# Reading a minibinder's interface with an LprI family protein

The target is a Rhizobium protein of the LprI lysozyme inhibitor family, or possibly one domain of it.

Target sequence: MNVWRGTFSRLLLPALALSIPTLVCAVEQKNIEATASTGVQKQVDAVRPSYKSCFKQSEGVTVAMRDCAATELEYQDNRLNRAYRTLRAKLEQISATQLRDEERAWIAERDRQCAVDKDGGTAALVVADDCLVQTTSKRAAELESRLPR

The site is a helical surface where charged side chains mix with nonpolar ones. A 67-residue minibinder lies against it through helix 1.

Starting binder: MIENMTKEEIMLFISQKMMKLRILLQEGKRFSDDDDDDDDEEIKELMNEIEEGLKFLDEQLKQQQQQ

Backbone model:
Amino acid sequence: MNVWRGTFSRLLLPALALSIPTLVCAVEQKNIEATASTGVQKQVDAVRPSYKSCFKQSEGVTVAMRDCAATELEYQDNRLNRAYRTLRAKLEQISATQLRDEERAWIAERDRQCAVDKDGGTAALVVADDCLVQTTSKRAAELESRLPR
Amino acid sequence: MIENMTKEEIMLFISQKMMKLRILLQEGKRFSDDDDDDDDEEIKELMNEIEEGLKFLDEQLKQQQQQ
Repeated sequence: MNVWRGTFSRLLLPALALSIPTLVCAVEQKNIEATASTGVQKQVDAVRPSYKSCFKQSEGVTVAMRDCAATELEYQDNRLNRAYRTLRAKLEQISATQLRDEERAWIAERDRQCAVDKDGGTAALVVADDCLVQTTSKRAAELESRLPR
Repeated sequence: MIENMTKEEIMLFISQKMMKLRILLQEGKRFSDDDDDDDDEEIKELMNEIEEGLKFLDEQLKQQQQQ
């Protein structure tokens, strides 16, 4: 949002290129390398390996990285929808209402946590997208854990 | 305000609105057994904003062809 205010008068800022690539690399590094290189911590198959490969193949290009995130988010949302509907089908009316209210509260919290940083330029869009992917994957796994084996 | 945006800025604006629209549609599937349809107005607004963005992109391309 700050990017398109009155400060966009001219292309006199090669420094934007320096800031943007650094943020993009940090996002890519944070999402992919942290998942792979964090010693004990593994994402418990939270996101698919293809998501990480897609980010690498994007080479820091914002539009390509956002497409990677959109594809993974669609997968994780479908996964969450299946878990939610399966749980709801097993619950009586009162408990089903409680699950719905819990899920709506989770959505509100996800949107708060994954809000786009207004001062982060285009890299902030990718960070917010990845936040949506990661939080949705975790929520899907949580609801799946409530299902009987 | 969209009339003051560059082509790249308009494309990012459209991209953000499309992401929000995709999310709302997925959530509608999740709660499809409920009688909660209060998202219809927000969906309509997002579609209108996307159409407006596309209109301005088309106008910028026409202006560039005229030089």

Every structure and outcome here is computed, and none comes from a binding experiment. Each mutant edits the running best binder, initially the starting one, and is compared with it.

## Helix 1 along the site

What does D34Q do, given that the binder's Asp34 forms a salt bridge with the target's Arg88? Predicted binding is about the same, so the edit is not kept. Gln34 hydrogen-bonds to the target's Tyr84 and rests against Arg88 and Arg100, while the binder's Asp35 pairs with the target's Arg104, perhaps offsetting the lost bridge.

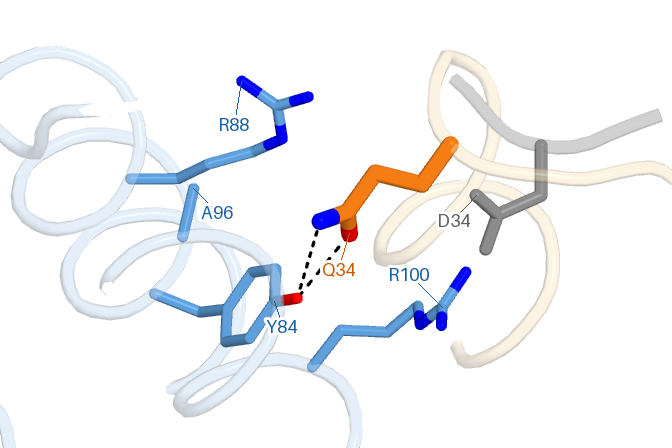
D34Q near the target's Tyr84, Arg88 and Arg100, with the old side chain gray, the new one orange and target residues blue. Throughout, dashed lines are the polar contacts of just the one model drawn; the text follows the consensus of the predictions, so the two can differ.

In the binder, Leu12 touches the target's Thr122, and Arg30 bridges to the target's Asp77 and Glu103 and hydrogen-bonds to Asn81. How does L12Q/R30K fare? It ranks far lower, with no reliable placement on the target. Lysine keeps the charge but lacks arginine's broad hydrogen-bonding group, though either edit could be responsible.

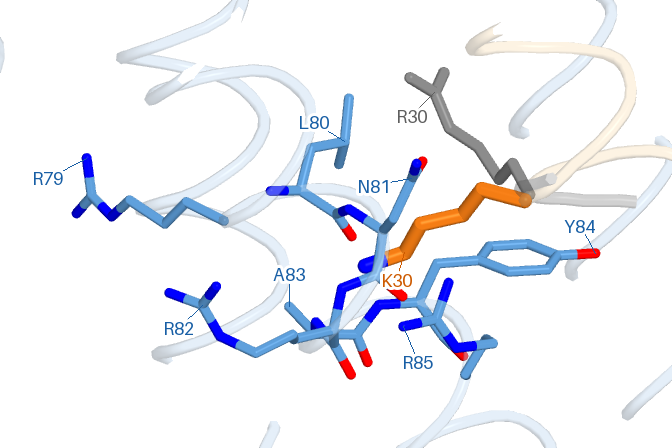
R30K overlaid on the earlier pose, near the target's Leu80, Asn81 and Tyr84.

What about R30S/D33E, which replaces that same arginine and lengthens the binder's Asp33, a partner of the target's Arg88? Computed binding goes down sharply, and the pose is uncertain. Serine is probably too short to reach the target's acids, but the two edits cannot be separated.

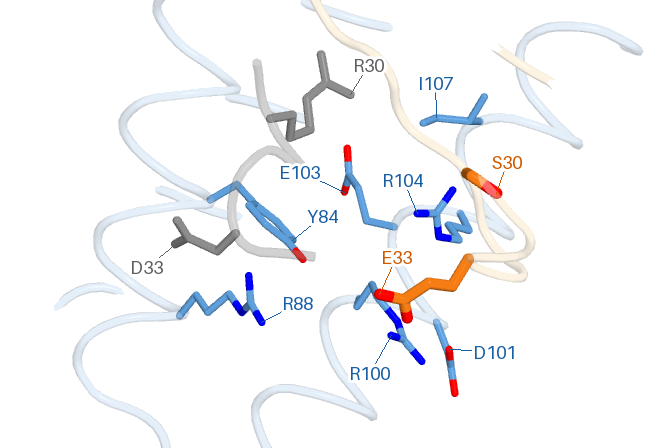
R30S/D33E overlaid on the earlier pose, near the target's Tyr84, Arg88 and Glu103.

The binder's Gln16 only grazes the target's Arg66, Val116 and Leu125. What follows from Q16I? Predicted binding is weaker, and no dependable pose emerges. A purely nonpolar side chain may be a poor neighbour for the charged arginine.

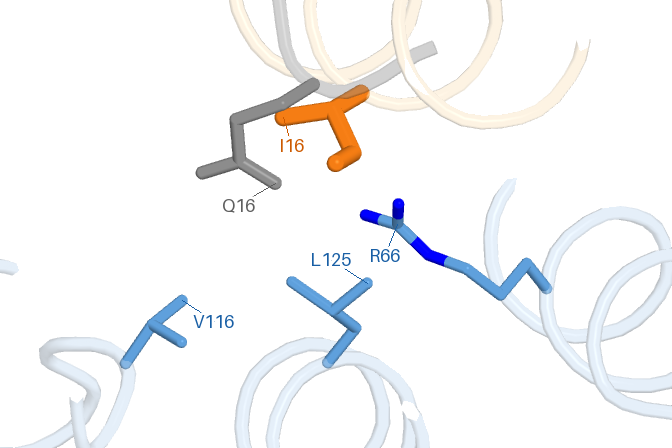
Q16I beside the target's Arg66, Val116 and Leu125.

How does L12I/D34E affect a binder whose old residues meet the target's Thr122 and Arg88, respectively? The ranking hardly moves, and neither edit is kept. Ile12 makes only glancing contact, while Glu34 bridges to the target's Arg88 and Arg100 and hydrogen-bonds to Tyr84. A small loss and gain may cancel.

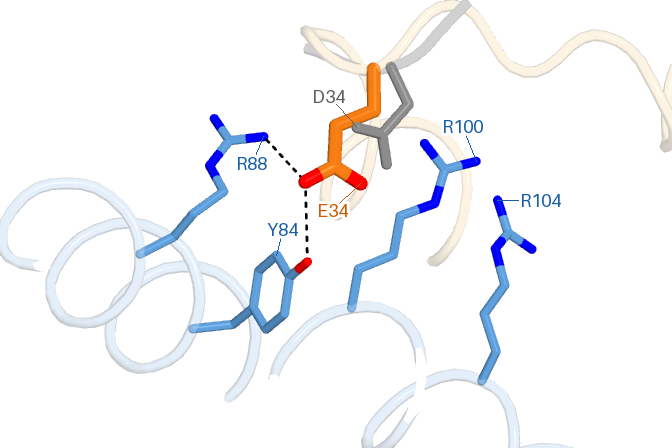
D34E among the target's Tyr84, Arg88, Arg100 and Arg104.

The binder's Lys29 brushes the target's Asn81 and Arg85. What does K29R do? The modelled interaction gets weaker, and the binder's position becomes uncertain. Such faint contacts explain little, though a bulkier cation may sit poorly beside Arg85.

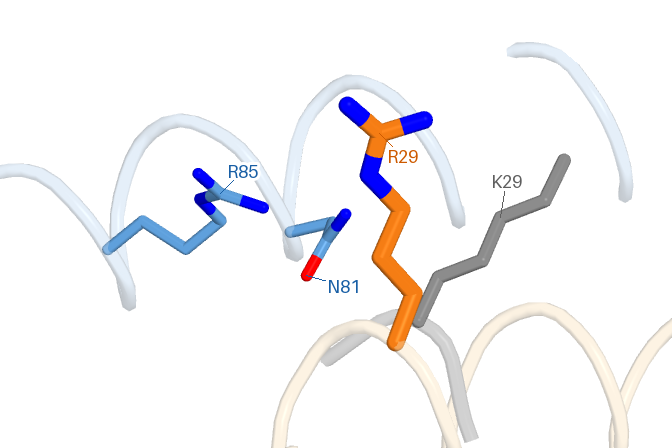
K29R near the target's Asn81 and Arg85.

What happens with E9P/E27P, where the binder's Glu9 has no stable contact and Glu27 meets the target's Ile107 and pairs with Arg110? The mutant ranks far lower and cannot be placed with confidence. Proline lacks the backbone hydrogen that helices rely on, so either edit may distort helix 1.

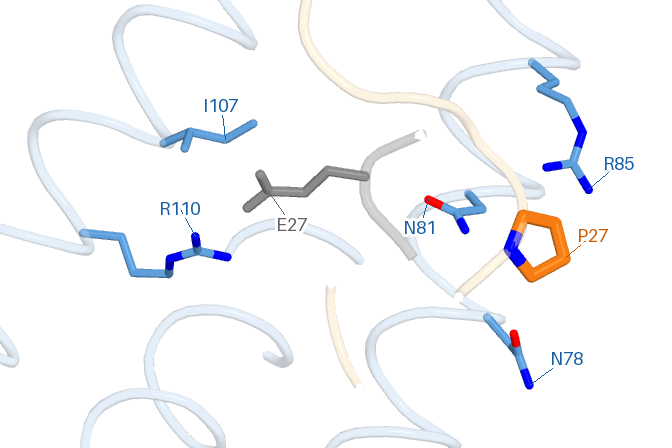
E27P overlaid on the earlier pose, with the target's Ile107 and Arg110.

Besides its polar bonds, the binder's Arg30 nestles against the target's Leu80 and Tyr84. What does R30H do on its own? Predicted binding is much weaker, with no trustworthy pose. This isolates position 30: histidine, shorter and mostly neutral, probably cannot span the target's Asp77 and Glu103.

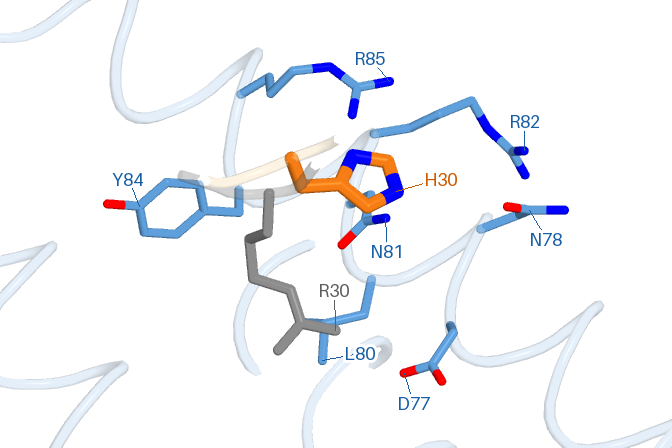
R30H overlaid on the earlier pose, near the target's Asp77, Leu80, Asn81 and Tyr84.

## Helix 1 opposite the target's Arg66, Ala70 and Arg110

How does Q16T fare in place of the glutamine that skims the target's Arg66, Val116 and Leu125? Computed binding goes up sharply, and this mutant becomes the running best. The binder's Thr16 hydrogen-bonds to Arg66. Isoleucine is similarly branched, so threonine's hydroxyl and small size are the likely advantages.

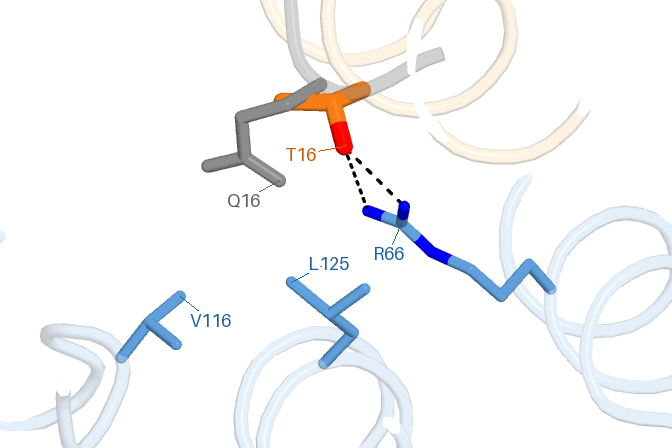
Q16T beside the target's Arg66, Val116 and Leu125.

The binder's Arg22 lightly touches the target's Ala70 and Glu74, while Gln26 rests on the target's Asp77 and hydrogen-bonds to Asn78 and Asn81. What comes of R22Q/Q26H? Predicted binding is stronger, and both edits join the running best. Gln22 hydrogen-bonds to the backbone of the target's Ala70. His26 hydrogen-bonds to the target's Glu74, lies against Asp77 and Asn78, and retains a backbone bond to Asn81. Either edit, or both, could supply the gain.

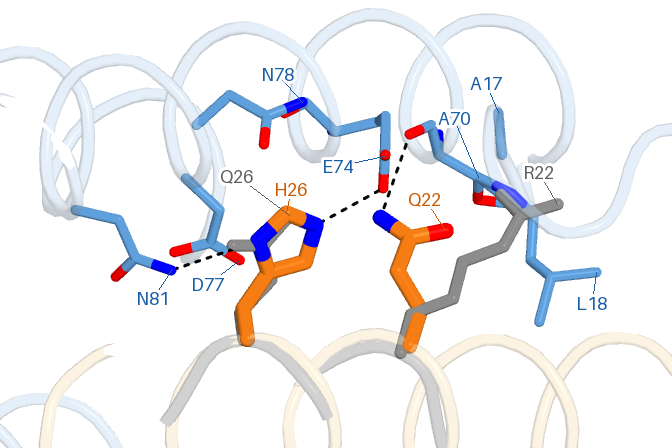
R22Q/Q26H near the target's Ala70, Glu74, Asp77, Asn78 and Asn81.

What does T16E/Q22R do, replacing the binder's hydrogen-bond partners for the target's Arg66 and Ala70? It ranks lower. Glu16 forms a salt bridge with Arg66, but Arg22 loses the bond to Ala70, and the binder's Leu12 and Ser15 lose contacts with Arg66. The new charge pair apparently cannot repay those losses.

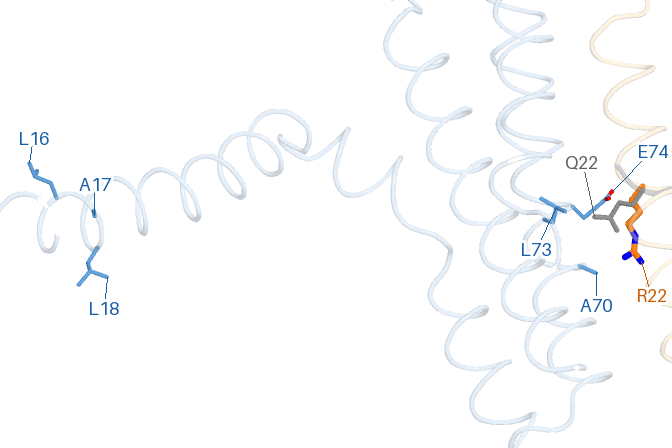
Q22R near the target's Ala70, Leu73 and Glu74.

The binder's Met11 leans on the target's Val63, and Thr16 bonds to the target's Arg66. How does M11K/T16N compare? Computed binding goes down. Asn16 keeps a hydrogen bond to Arg66, but Lys11 scarcely reaches Val63, the pose moves, and the binder's Leu12 and Ser15 again lose contacts. The surrounding fit seems to matter as well as the bond, though neither edit is isolated.

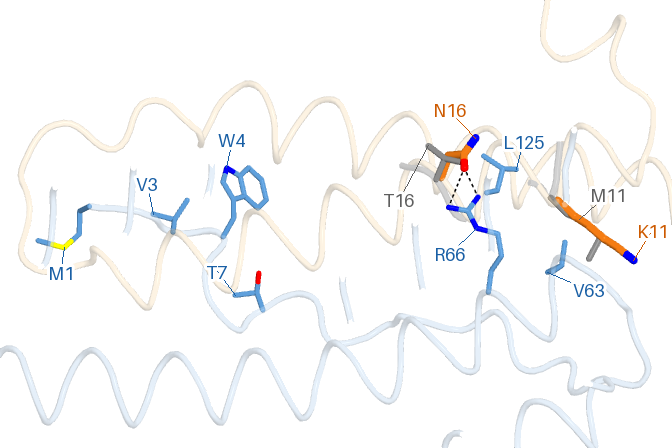
M11K/T16N near the target's Val63, Arg66 and Leu125.

The binder's Leu12 now sits among the target's Thr62, Val63, Thr122 and Leu125, its backbone bonded to Arg66. What does L12I do alone? Predicted binding is essentially unchanged, so leucine stays. In a shifted pose, Ile12 retains the threonine contacts and the binder's Ser15 hydrogen-bonds to the target's Arg66, possibly compensating.

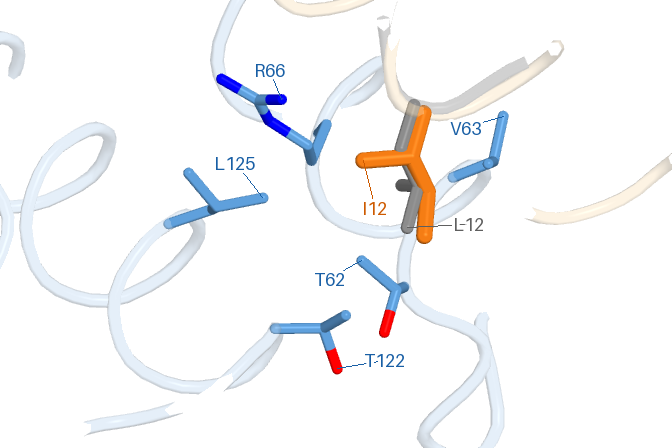
L12I among the target's Thr62, Val63, Arg66, Thr122 and Leu125.

What follows from E27D, which shortens the binder's partner for the target's Ile107 and Arg110? The modelled interaction gets weaker. Asp27 keeps both contacts, but the binder's Arg30 now lies near the like-charged Arg110, and its Phe31 leaves the target's Tyr84. The shorter acid may pull the helix into a poorer fit.

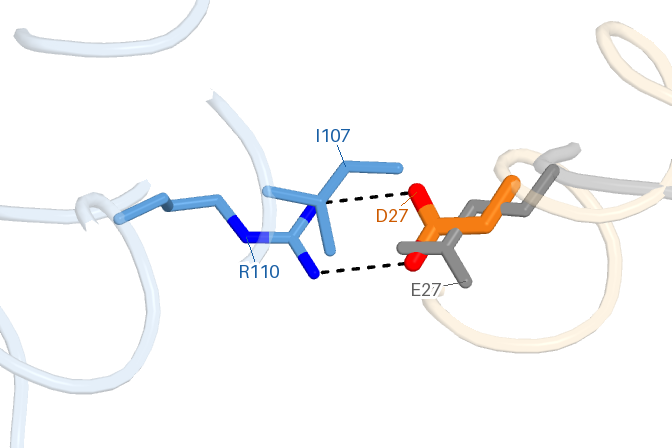
E27D beside the target's Ile107 and Arg110.

## Helix 2 and the flanks of the interface

Leu54, in the binder's helix 2, has no lasting contact with the target. What does L54K do? The mutant ranks about level and is not kept. Lys54 also stays off the target, which probably explains the indifference.

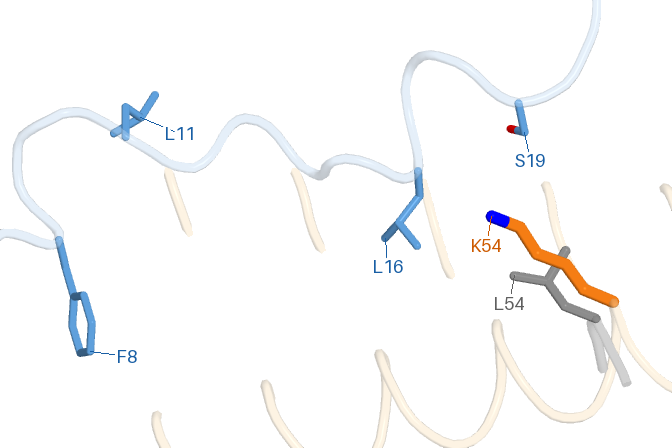
L54K with the target's Phe8, Leu11, Leu16 and Ser19.

And M47E/F56A, at helix 2 positions likewise without stable target contacts? Computed binding holds steady, and the running best stands. The pose shifts, but neither new residue engages the target.

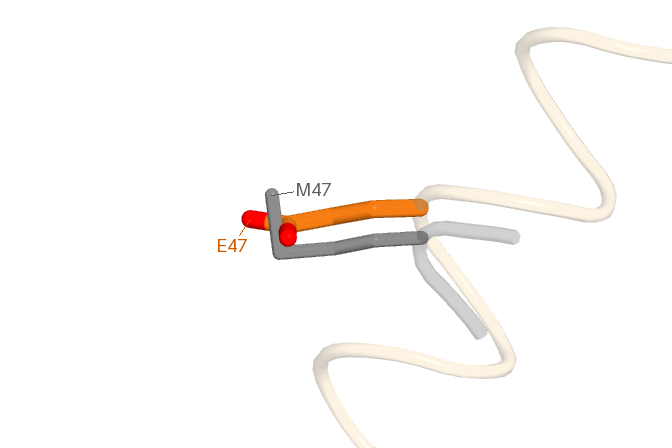
M47E, with no target residue close enough to draw.

How does K7V/E27I fare, when the binder's Lys7 has no consistent contact and Glu27 meets the target's Ile107 and Arg110? Predicted binding is about the same, and the edits are dropped. Ile27 still touches Ile107, the pose moves, and the binder's Ile43 picks up the target's Phe8. The salt bridge seems dispensable, at least in this pairing.

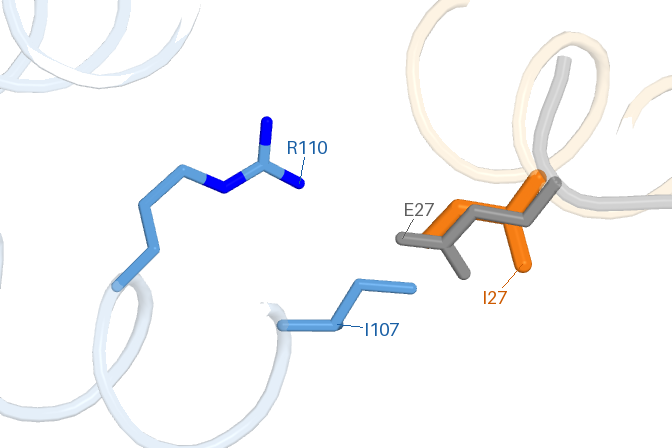
E27I beside the target's Ile107 and Arg110.

## The whole interface

The best design overall carries Q16T/R22Q/Q26H. It ranks far higher than the start, and its interface is predicted with confidence.

Final binder: MIENMTKEEIMLFISTKMMKLQILLHEGKRFSDDDDDDDDEEIKELMNEIEEGLKFLDEQLKQQQQQ

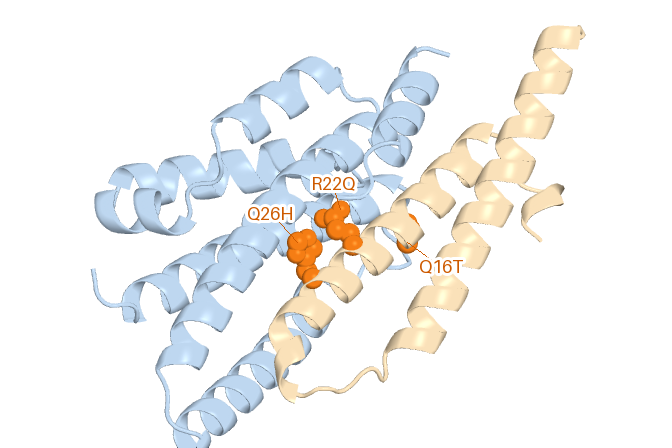
The final complex, with the target pale blue, the binder pale orange and side chains that differ from the start as orange spheres.

The predictions favor an unbroken helix 1 with arginine at position 30, reaching the target's Asp77, Glu103 and Asn81. At binder position 16 they favor small, polar threonine facing the target's Arg66. Gln22 and His26 are favored as a pair, hydrogen-bonding to the target's Ala70 backbone and Glu74.

Nonpolar binder residues complete the modelled interface: Met11 on the target's Val63, leucine or isoleucine at 12 by Thr122, Met19 on Ala70, Ile23 on Leu73, and Phe31 between Tyr84 and Ile107. The last three are never varied, so their importance is inferred from contacts alone. Binder position 34 accepts aspartate, glutamine or, in a paired edit, glutamate, and the helix 2 edits tried make little difference.

The predictions argue against replacing the binder's Arg30, putting prolines in helix 1, or using isoleucine at 16, aspartate at 27 or arginine at 29. A salt bridge appears to be worth having only when the helix stays well seated around it.